Interviewer: What surface does this nanobody cover on its target, a CdiI immunity protein domain-containing protein?

Designer: The site is largely helical and bordered by loops, with acidic side chains among small polar and hydrophobic ones. Every structure and binding effect discussed here is computed, not measured.

Interviewer: The target sequence is: MDQSHLDVRLPPLWEEHRQAPFPGRFRGVNIAGVELILLDSYVAGLALSELSGGLDDDDIPTLWACITDLDKILPLIGDEYCRSYYARLRAIAGFIARGYLPSAI

The starting binder is: QVQLVESGGGMVQPGGSLRLSCAASGFTFSNHLMSWVRRAPGKGPEWVSVIDNYYGYTSYADSVEGRFTISRDNAKNTLYLQMNSLKPEDTALYYCARDLDYSGPGGFSYWGQGTQVTVSS

Predicted complex (target, then binder):
């Protein structure tokens, strides 16, 4: 089993996220064109795929789109719990992304 | 290989109902959001509905909300669309899609062959 791209910080952070309740007041909320609960679901699927052997090639553009949207919405979230919830998602996405960064020439 | 095979289309009168199915293979279905997209004659693709992989969250285009219900069975790798109160404007080729970019319809990398729904008065 080749797990050389798996960031060792991902499993504990994902477990923390799994146990954290979704900020219920934000179910169905859209910020700047981003539906918050869908973004959470996309990142959750990427984390599960990474932990079970890695992303397929078609998931990699989704990962970058999620990171872009997380960076866009995080400064717009006023609620402290919701912001910390999405900041953890951004960290999770970042740990996944370390295994798929383009090589420098 | 990702495969998506739609079925359950047909001809119905206005006010009728149909249930579409989509059989998925070649990827971990339970880890992915799934969408229905339709293409009416002479029009580009129109997003219809999405269901998430984690919370049971669903969302619908304004034109179908209250009439259509998306669902999934992860044990069977199958996506469904229950269509009620059908209208002539629902006539389209309906596609099941692996939803890879929630920010717009241009992010669907995989589409099935489609199943034709025809609603005629």
């Amino acid at each position: 089993m080749d797990q050389s791209h798996l960031d060792v910080r991902l499993p504990p952070l994902w477990e923390e996220h799994r146990q954290a309740p979704f900020p219920g007041r934000f179910r169905g909320v859209n910020i700047a064109g981003v539906e918050l609960i869908l973004l959470d679901s996309y990142v959750a699927g990427l984390a599960l795929s990474e932990l079970s052997g890695g992303l397929d090639d078609d998931d990699i553009p989704t990962l970058w789109a999620c990171i872009t949207d997380l960076d866009k919405i995080l400064p717009l979230i006023g609620d402290e719990y919701c912001r910390s919830y999405y900041a953890r998602l951004r960290a999770i996405a970042g740990f996944i992304a370390r295994g798929y960064l383009p090589s420098a020439i | 290989q990702v495969q998506l095979v739609e079925s359950g289309g047909g001809m119905v009168q206005p006010g009728g109902s149909l249930r579409l199915s989509c059989a998925a293979s070649g990827f971990t279905f339970s880890n992915h959001l799934m969408s229905w997209v339709r293409r009416a004659p002479g029009k580009g693709p129109e997003w219809v509905s999405v269901i998430d992989n984690y919370y049971g969250y669903t969302s619908y285009a304004d034109s179908v909300e209250g009439r259509f219900t998306i669902s999934r069975d992860n044990a069977k790798n199958t996506l469904y669309l229950q269509m009620n109160s059908l209208k002539p404007e629902d006539t389209a080729l309906y596609y099941c899609a692996r939803d890879l970019d929630y920010s717009g319809p241009g992010g669907f990398s995989y589409w099935g062959q489609g199943t034709q729904v025809t609603v005629s008065s």

Numbering runs sequentially along each chain, without an antibody scheme, and each step is compared with the parent sequence, the best design so far. Is p.Tyr57His a gain or a loss for binding?

Designer: A predicted loss. This CDR2 replacement offers a smaller, more polar ring, but neither version has a reliable placement on the target, so contacts cannot explain the result.

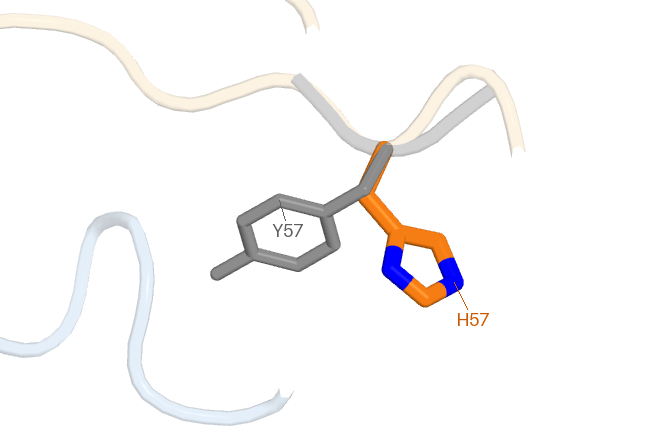
The p.Tyr57His site, with the old binder laid onto the new pose, shows the old side chain in gray and the new in orange, with no target residue (blue in other close-ups) near enough to draw. Here and below, any dashes link polar atoms that lie close in one sampled model; the text counts only contacts that most of the models share.

Interviewer: Predict the consequence of p.Asn31Gln for target engagement.

Designer: Probably weaker engagement. The amide in CDR1 reaches one carbon farther, but with both poses uncertain, I cannot say what it meets. Asn31 stays.

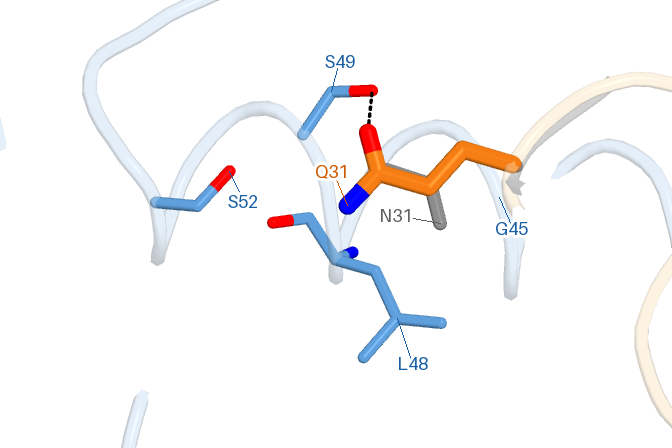
The p.Asn31Gln replacement is shown with target Gly45, Leu48, Ser49 and Ser52.

Interviewer: Suppose I say p.Asp52Ser would impair recognition of the target. True?

Designer: True, recognition is predicted to suffer. CDR2 gives up a negative charge for a small hydroxyl, and there is no dependable interface before or after to suggest a reason.

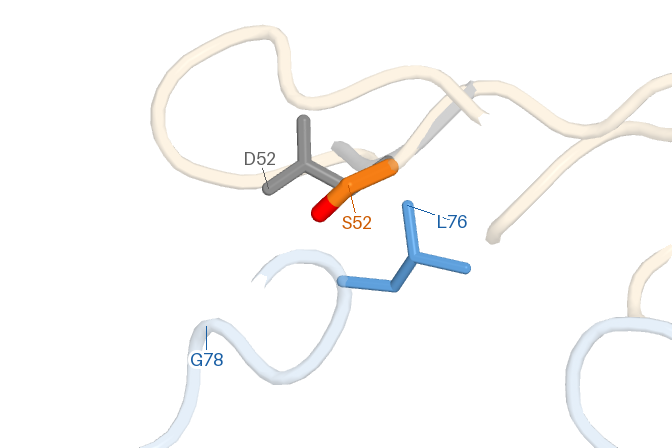
The p.Asp52Ser site appears with target Leu76 and Gly78, the old binder laid onto the new pose.

Interviewer: Relative to the parent sequence, is p.Leu33Phe + p.Tyr57Trp tighter or looser?

Designer: Looser, as modelled. Both replacements add aromatic bulk, in CDR1 and CDR2 respectively. The pose remains unsettled, and neither can be blamed alone.

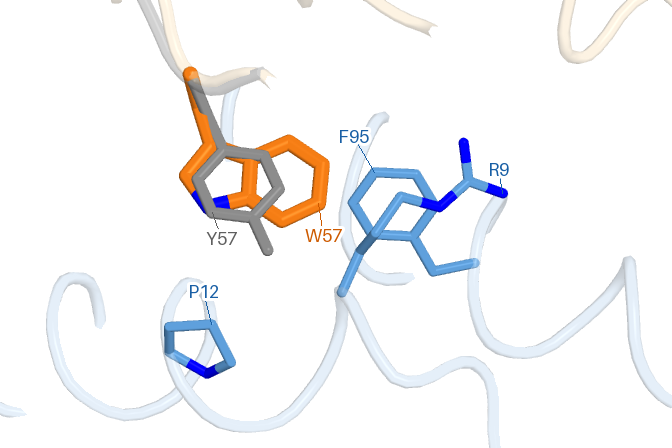
The p.Tyr57Trp site appears with target Arg9, Pro12 and Phe95, the old binder laid onto the new pose.

Interviewer: Would adopting p.Asp101Tyr improve our binder?

Designer: Yes, a large predicted improvement, and it enters the parent sequence. The binder now has a well-defined pose. Its Tyr101, in CDR3, lies against target Leu39, Tyr42, Ala65, Cys66 and Asp69, and hydrogen-bonds to that aspartate. I infer that the ring suits this mostly hydrophobic patch while the hydroxyl serves its acidic edge. The old aspartate would offer little nonpolar surface and bring like charges together.

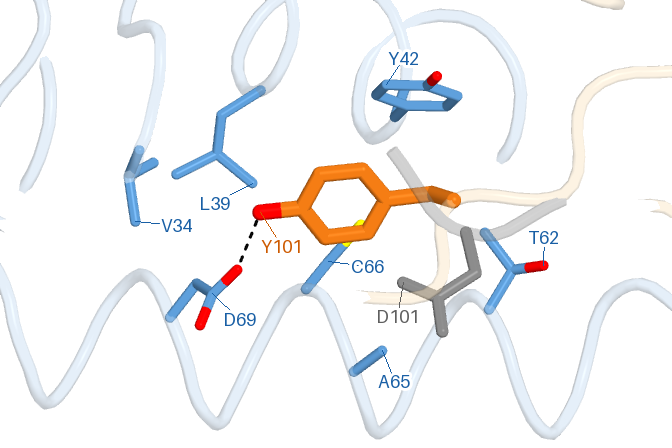
The p.Asp101Tyr replacement is shown among target residues including Leu39, Tyr42, Ala65, Cys66 and Asp69.

Interviewer: In your view, is p.Asp99Arg a gain or a loss?

Designer: Seemingly a loss, by the prediction. Either residue at this CDR3 position touches and hydrogen-bonds to target Tyr42. Elsewhere, binder Arg98 gains a salt bridge to target Asp58, but binder Tyr55 loses its packing against target Phe22 and Ile37, as does binder Tyr57 against target Glu35. The long arginine may shift the binder at CDR2's expense, so Asp99 stays.

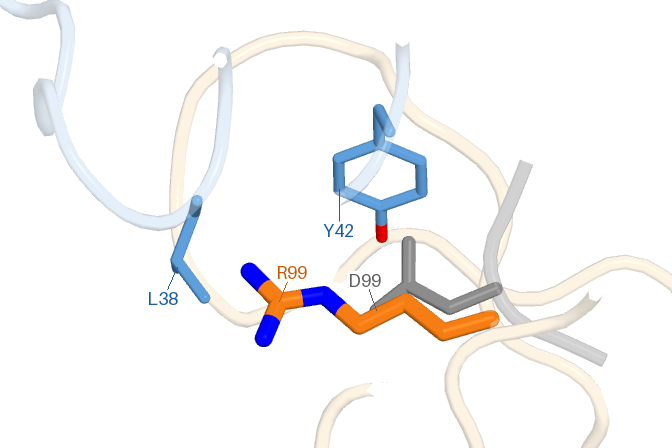
The p.Asp99Arg replacement is shown beside target Leu38 and Tyr42.

Interviewer: What do you expect p.Leu33Tyr to do to engagement?

Designer: I expect far weaker engagement. In the parent sequence, Leu33 of CDR1 rests on target Ser41 and Tyr42. With tyrosine, the binder can no longer be placed with confidence. A large, rigid ring probably lacks room against that helix.

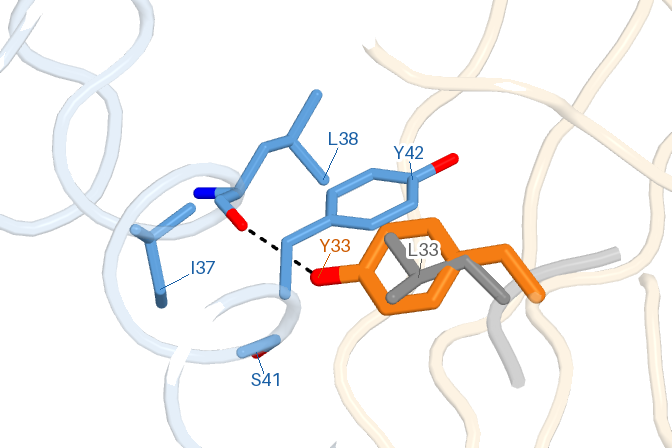
The p.Leu33Tyr replacement is shown with target Ile37, Leu38, Ser41 and Tyr42.

Interviewer: True or false: p.Tyr55Ala + p.Asp99Ile would impair recognition.

Designer: True, and the predicted damage is large. Binder Tyr55, in CDR2, packs against target Phe22, Ile37 and Asp40 and hydrogen-bonds to target Asp40 and Tyr85, while binder Asp99 bonds to target Tyr42. Alanine removes both ring and hydroxyl, isoleucine's side chain cannot hydrogen-bond, and the variant has no reliable pose. Either loss could matter, and this step cannot separate them.

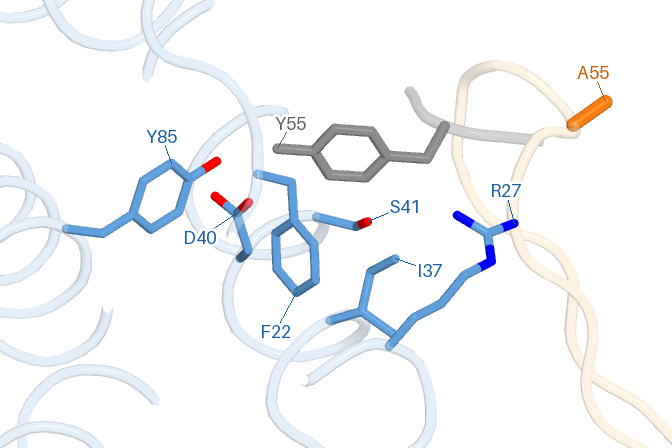
The p.Tyr55Ala site, with the variant laid onto the earlier design's pose, is shown with target Phe22, Arg27, Ile37, Asp40, Ser41 and Tyr85.

Interviewer: Does p.Tyr54Ile make a tighter or a looser binder than the parent sequence?

Designer: Tighter, in the prediction, and it is carried forward. Tyrosine at this CDR2 position touches target Trp14 and Ala44, whereas isoleucine keeps only Ala44. The contacts alone do not explain the gain, though a more compact hydrophobic group may sit more easily against the helix.

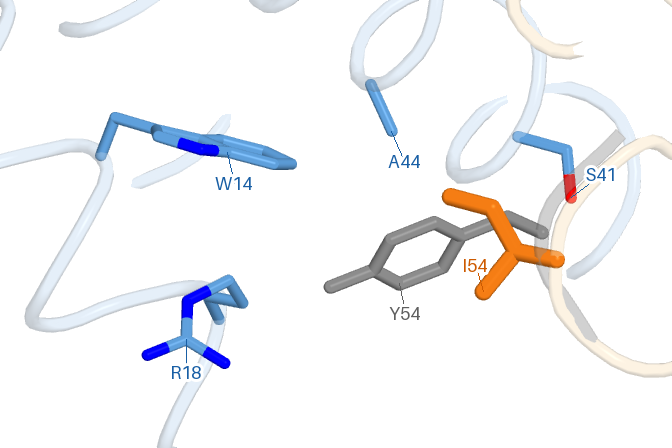
The p.Tyr54Ile replacement is shown with target Trp14, Arg18, Ser41 and Ala44.

Interviewer: Would swapping the parent sequence for the p.Leu33Val + p.Leu100Asn variant help?

Designer: Yes, a computed improvement, so both are kept. Binder Val33 retains target Tyr42 but lets go of Ser41. In CDR3, Asn100 preserves the backbone hydrogen bond to target Thr62 and drops leucine's packing against target Asp58. Binder Tyr55 gains a backbone hydrogen bond to target Arg27, which binder Tyr57 stops touching, and binder Tyr102 reaches target Ala65. Trimming these side chains may let the loops settle better, but neither replacement earns the credit alone.

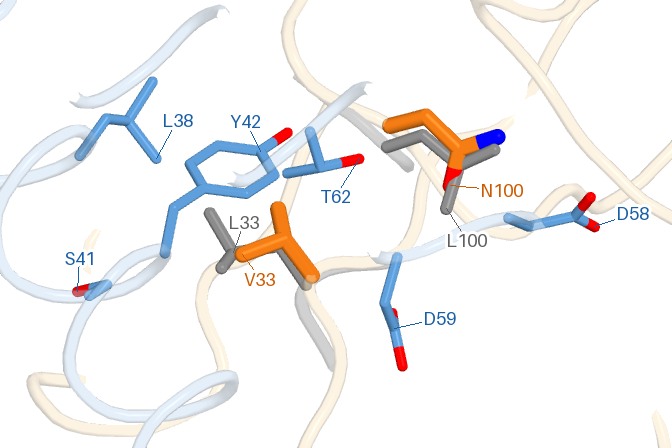
The p.Leu33Val + p.Leu100Asn replacements are shown with target Leu38, Ser41, Tyr42, Asp58, Asp59 and Thr62.

Interviewer: Do you count p.Asn53Thr as a gain or a loss for binding?

Designer: A large predicted loss. Asn53 in CDR2 only grazes target Ser41 and Gly45. Threonine adds a hydrogen bond to the backbone of that serine, while binder Asp52 stops packing against it. Branching near the backbone might disturb the loop, though these modest changes hardly explain so large a drop.

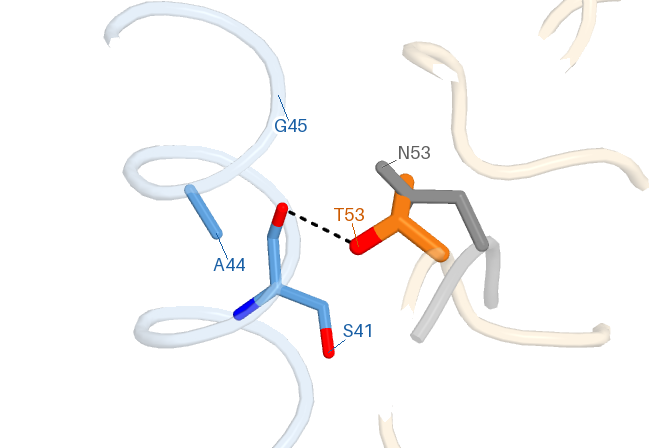
The p.Asn53Thr replacement is shown with target Ser41, Ala44 and Gly45.

Interviewer: Predict how p.Asp52Ser + p.Ile54Leu affects engagement.

Designer: Probably no real change, so the parent sequence stands. Binder Asp52 touches and hydrogen-bonds to target Ser41, whereas serine merely brushes target Leu38 and Ser41. Binder Ile54 by now contacts target Ser41 and Ala44, and leucine keeps only Ala44. Meanwhile, binder Asn53 gains packing against target Ser41 and a hydrogen bond to its backbone, which may compensate.

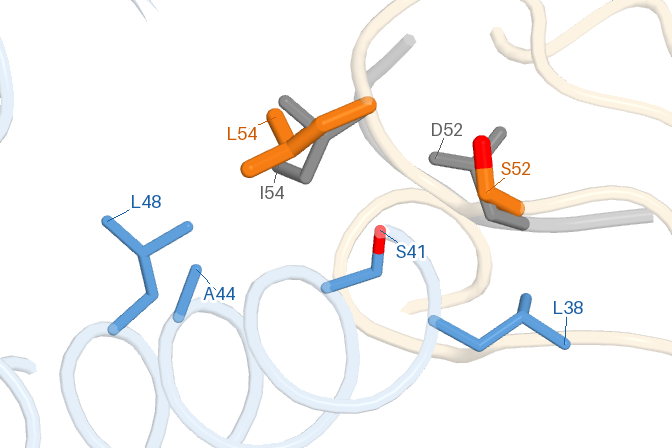
The p.Asp52Ser + p.Ile54Leu replacements are shown with target Leu38, Ser41, Ala44 and Leu48.

Interviewer: Is it true that p.Asn53Pro would impair recognition?

Designer: True, according to the prediction. Proline, like asparagine, only skims target Ser41. Binder Ile54 picks up target Leu48 and binder Tyr55 picks up target Ser41, but that tyrosine loses its packing against target Phe22 and Ile37 and its backbone bond to target Arg27. Proline's constrained backbone plausibly reshapes CDR2. Together with threonine, it suggests that position 53 matters through loop shape.

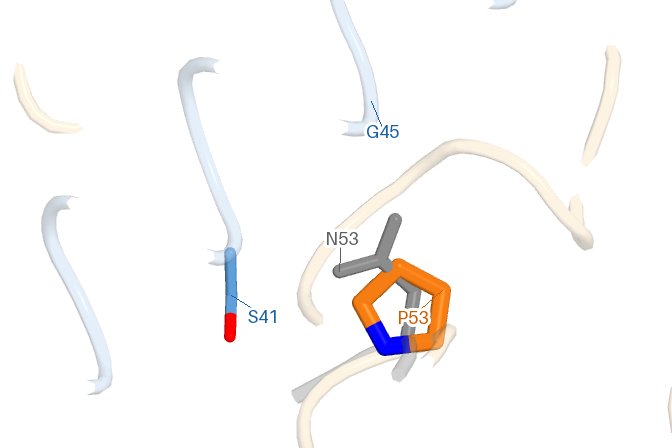
The p.Asn53Pro replacement is shown beside target Ser41 and Gly45.

Interviewer: Against the parent sequence, is p.Tyr110Leu tighter or looser?

Designer: It is expected to be looser. Tyr110 in CDR3 leans on target Asp58 and hydrogen-bonds to it, while leucine makes no lasting contact with the target. The shorter side chain presumably lacks the reach, and it has no hydroxyl to offer the carboxylate.

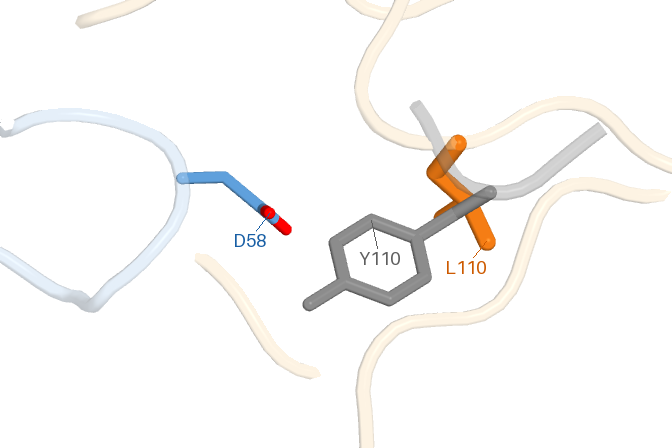
The p.Tyr110Leu replacement is shown beside target Asp58.

Interviewer: Would taking p.Ile54Leu alone improve our binder?

Designer: No, it is predicted to be a lateral change, and Ile54 stays. Of isoleucine's target partners, Ser41 and Ala44, leucine here retains Ser41. Binder Asn53 again gains packing against that serine and a bond to its backbone. The position seems to accept either of these similarly sized aliphatic groups.

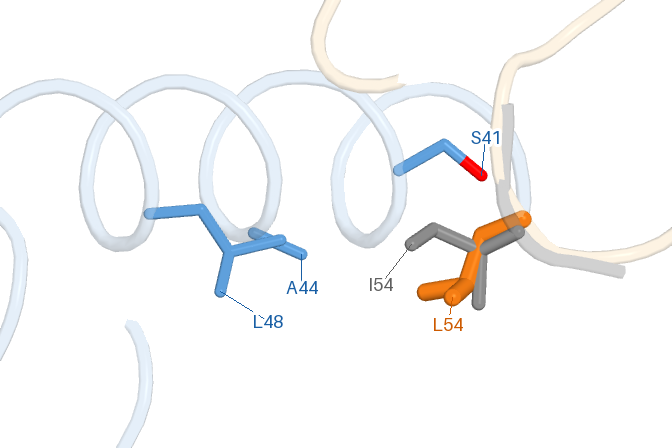
The p.Ile54Leu replacement is shown with target Ser41, Ala44 and Leu48.

Interviewer: Is p.Val33Ile a gain or a loss, in your view?

Designer: Seemingly a loss in modelled binding. Isoleucine keeps valine's contact with target Tyr42 and adds target Ser41, and binder Tyr57 regains target Arg27. These resemble the contacts seen with Leu33. Added contacts do not themselves explain a loss, but the extra carbon may hold the binder in a less favorable position.

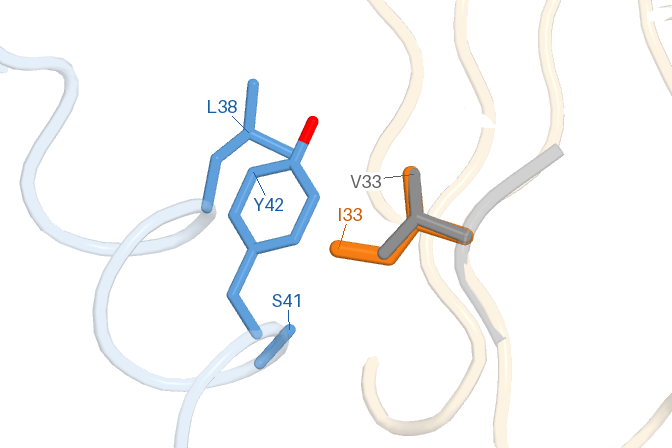
The p.Val33Ile replacement is shown with target Leu38, Ser41 and Tyr42.

Interviewer: Which design ranks highest overall?

Designer: The one carrying p.Leu33Val + p.Tyr54Ile + p.Leu100Asn + p.Asp101Tyr. It is predicted to bind far better than the start, with a confidently modelled interface.

Its sequence is: QVQLVESGGGMVQPGGSLRLSCAASGFTFSNHVMSWVRRAPGKGPEWVSVIDNIYGYTSYADSVEGRFTISRDNAKNTLYLQMNSLKPEDTALYYCARDNYYSGPGGFSYWGQGTQVTVSS

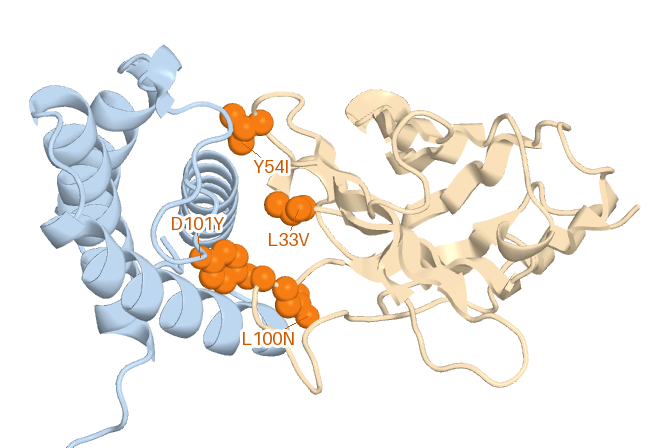
The whole final complex shows the target in pale blue and the binder in pale orange, with side chains that differ from the start as orange spheres.

Interviewer: What does this target want from a binder?

Designer: The predictions favor tyrosines that combine ring packing with a hydrogen bond to an acidic target residue. The clearest case is binder Tyr101, between target Leu39, Tyr42 and Asp69. Likewise, binder Tyr55 pairs with target Asp40, binder Tyr57 with target Glu35, and binder Tyr110 with target Asp58.

Against the target helix bearing Ser41, Tyr42 and Ala44, they favor compact aliphatic side chains: valine at binder position 33, and isoleucine or leucine at 54. Polar contacts complete the modelled interface. Binder Asp52 and Asp99 bond to target Ser41 and Tyr42 respectively, the backbone of binder Asn100 bonds to target Thr62, and binder Arg98 forms salt bridges with target Asp56 and Asp59.

On the binder, the predictions disfavor extra bulk at 33, threonine or proline in place of Asn53, arginine at 99, aspartate at 101 and leucine at 110. They also caution against valuing one new bond without checking what the neighboring residues give up.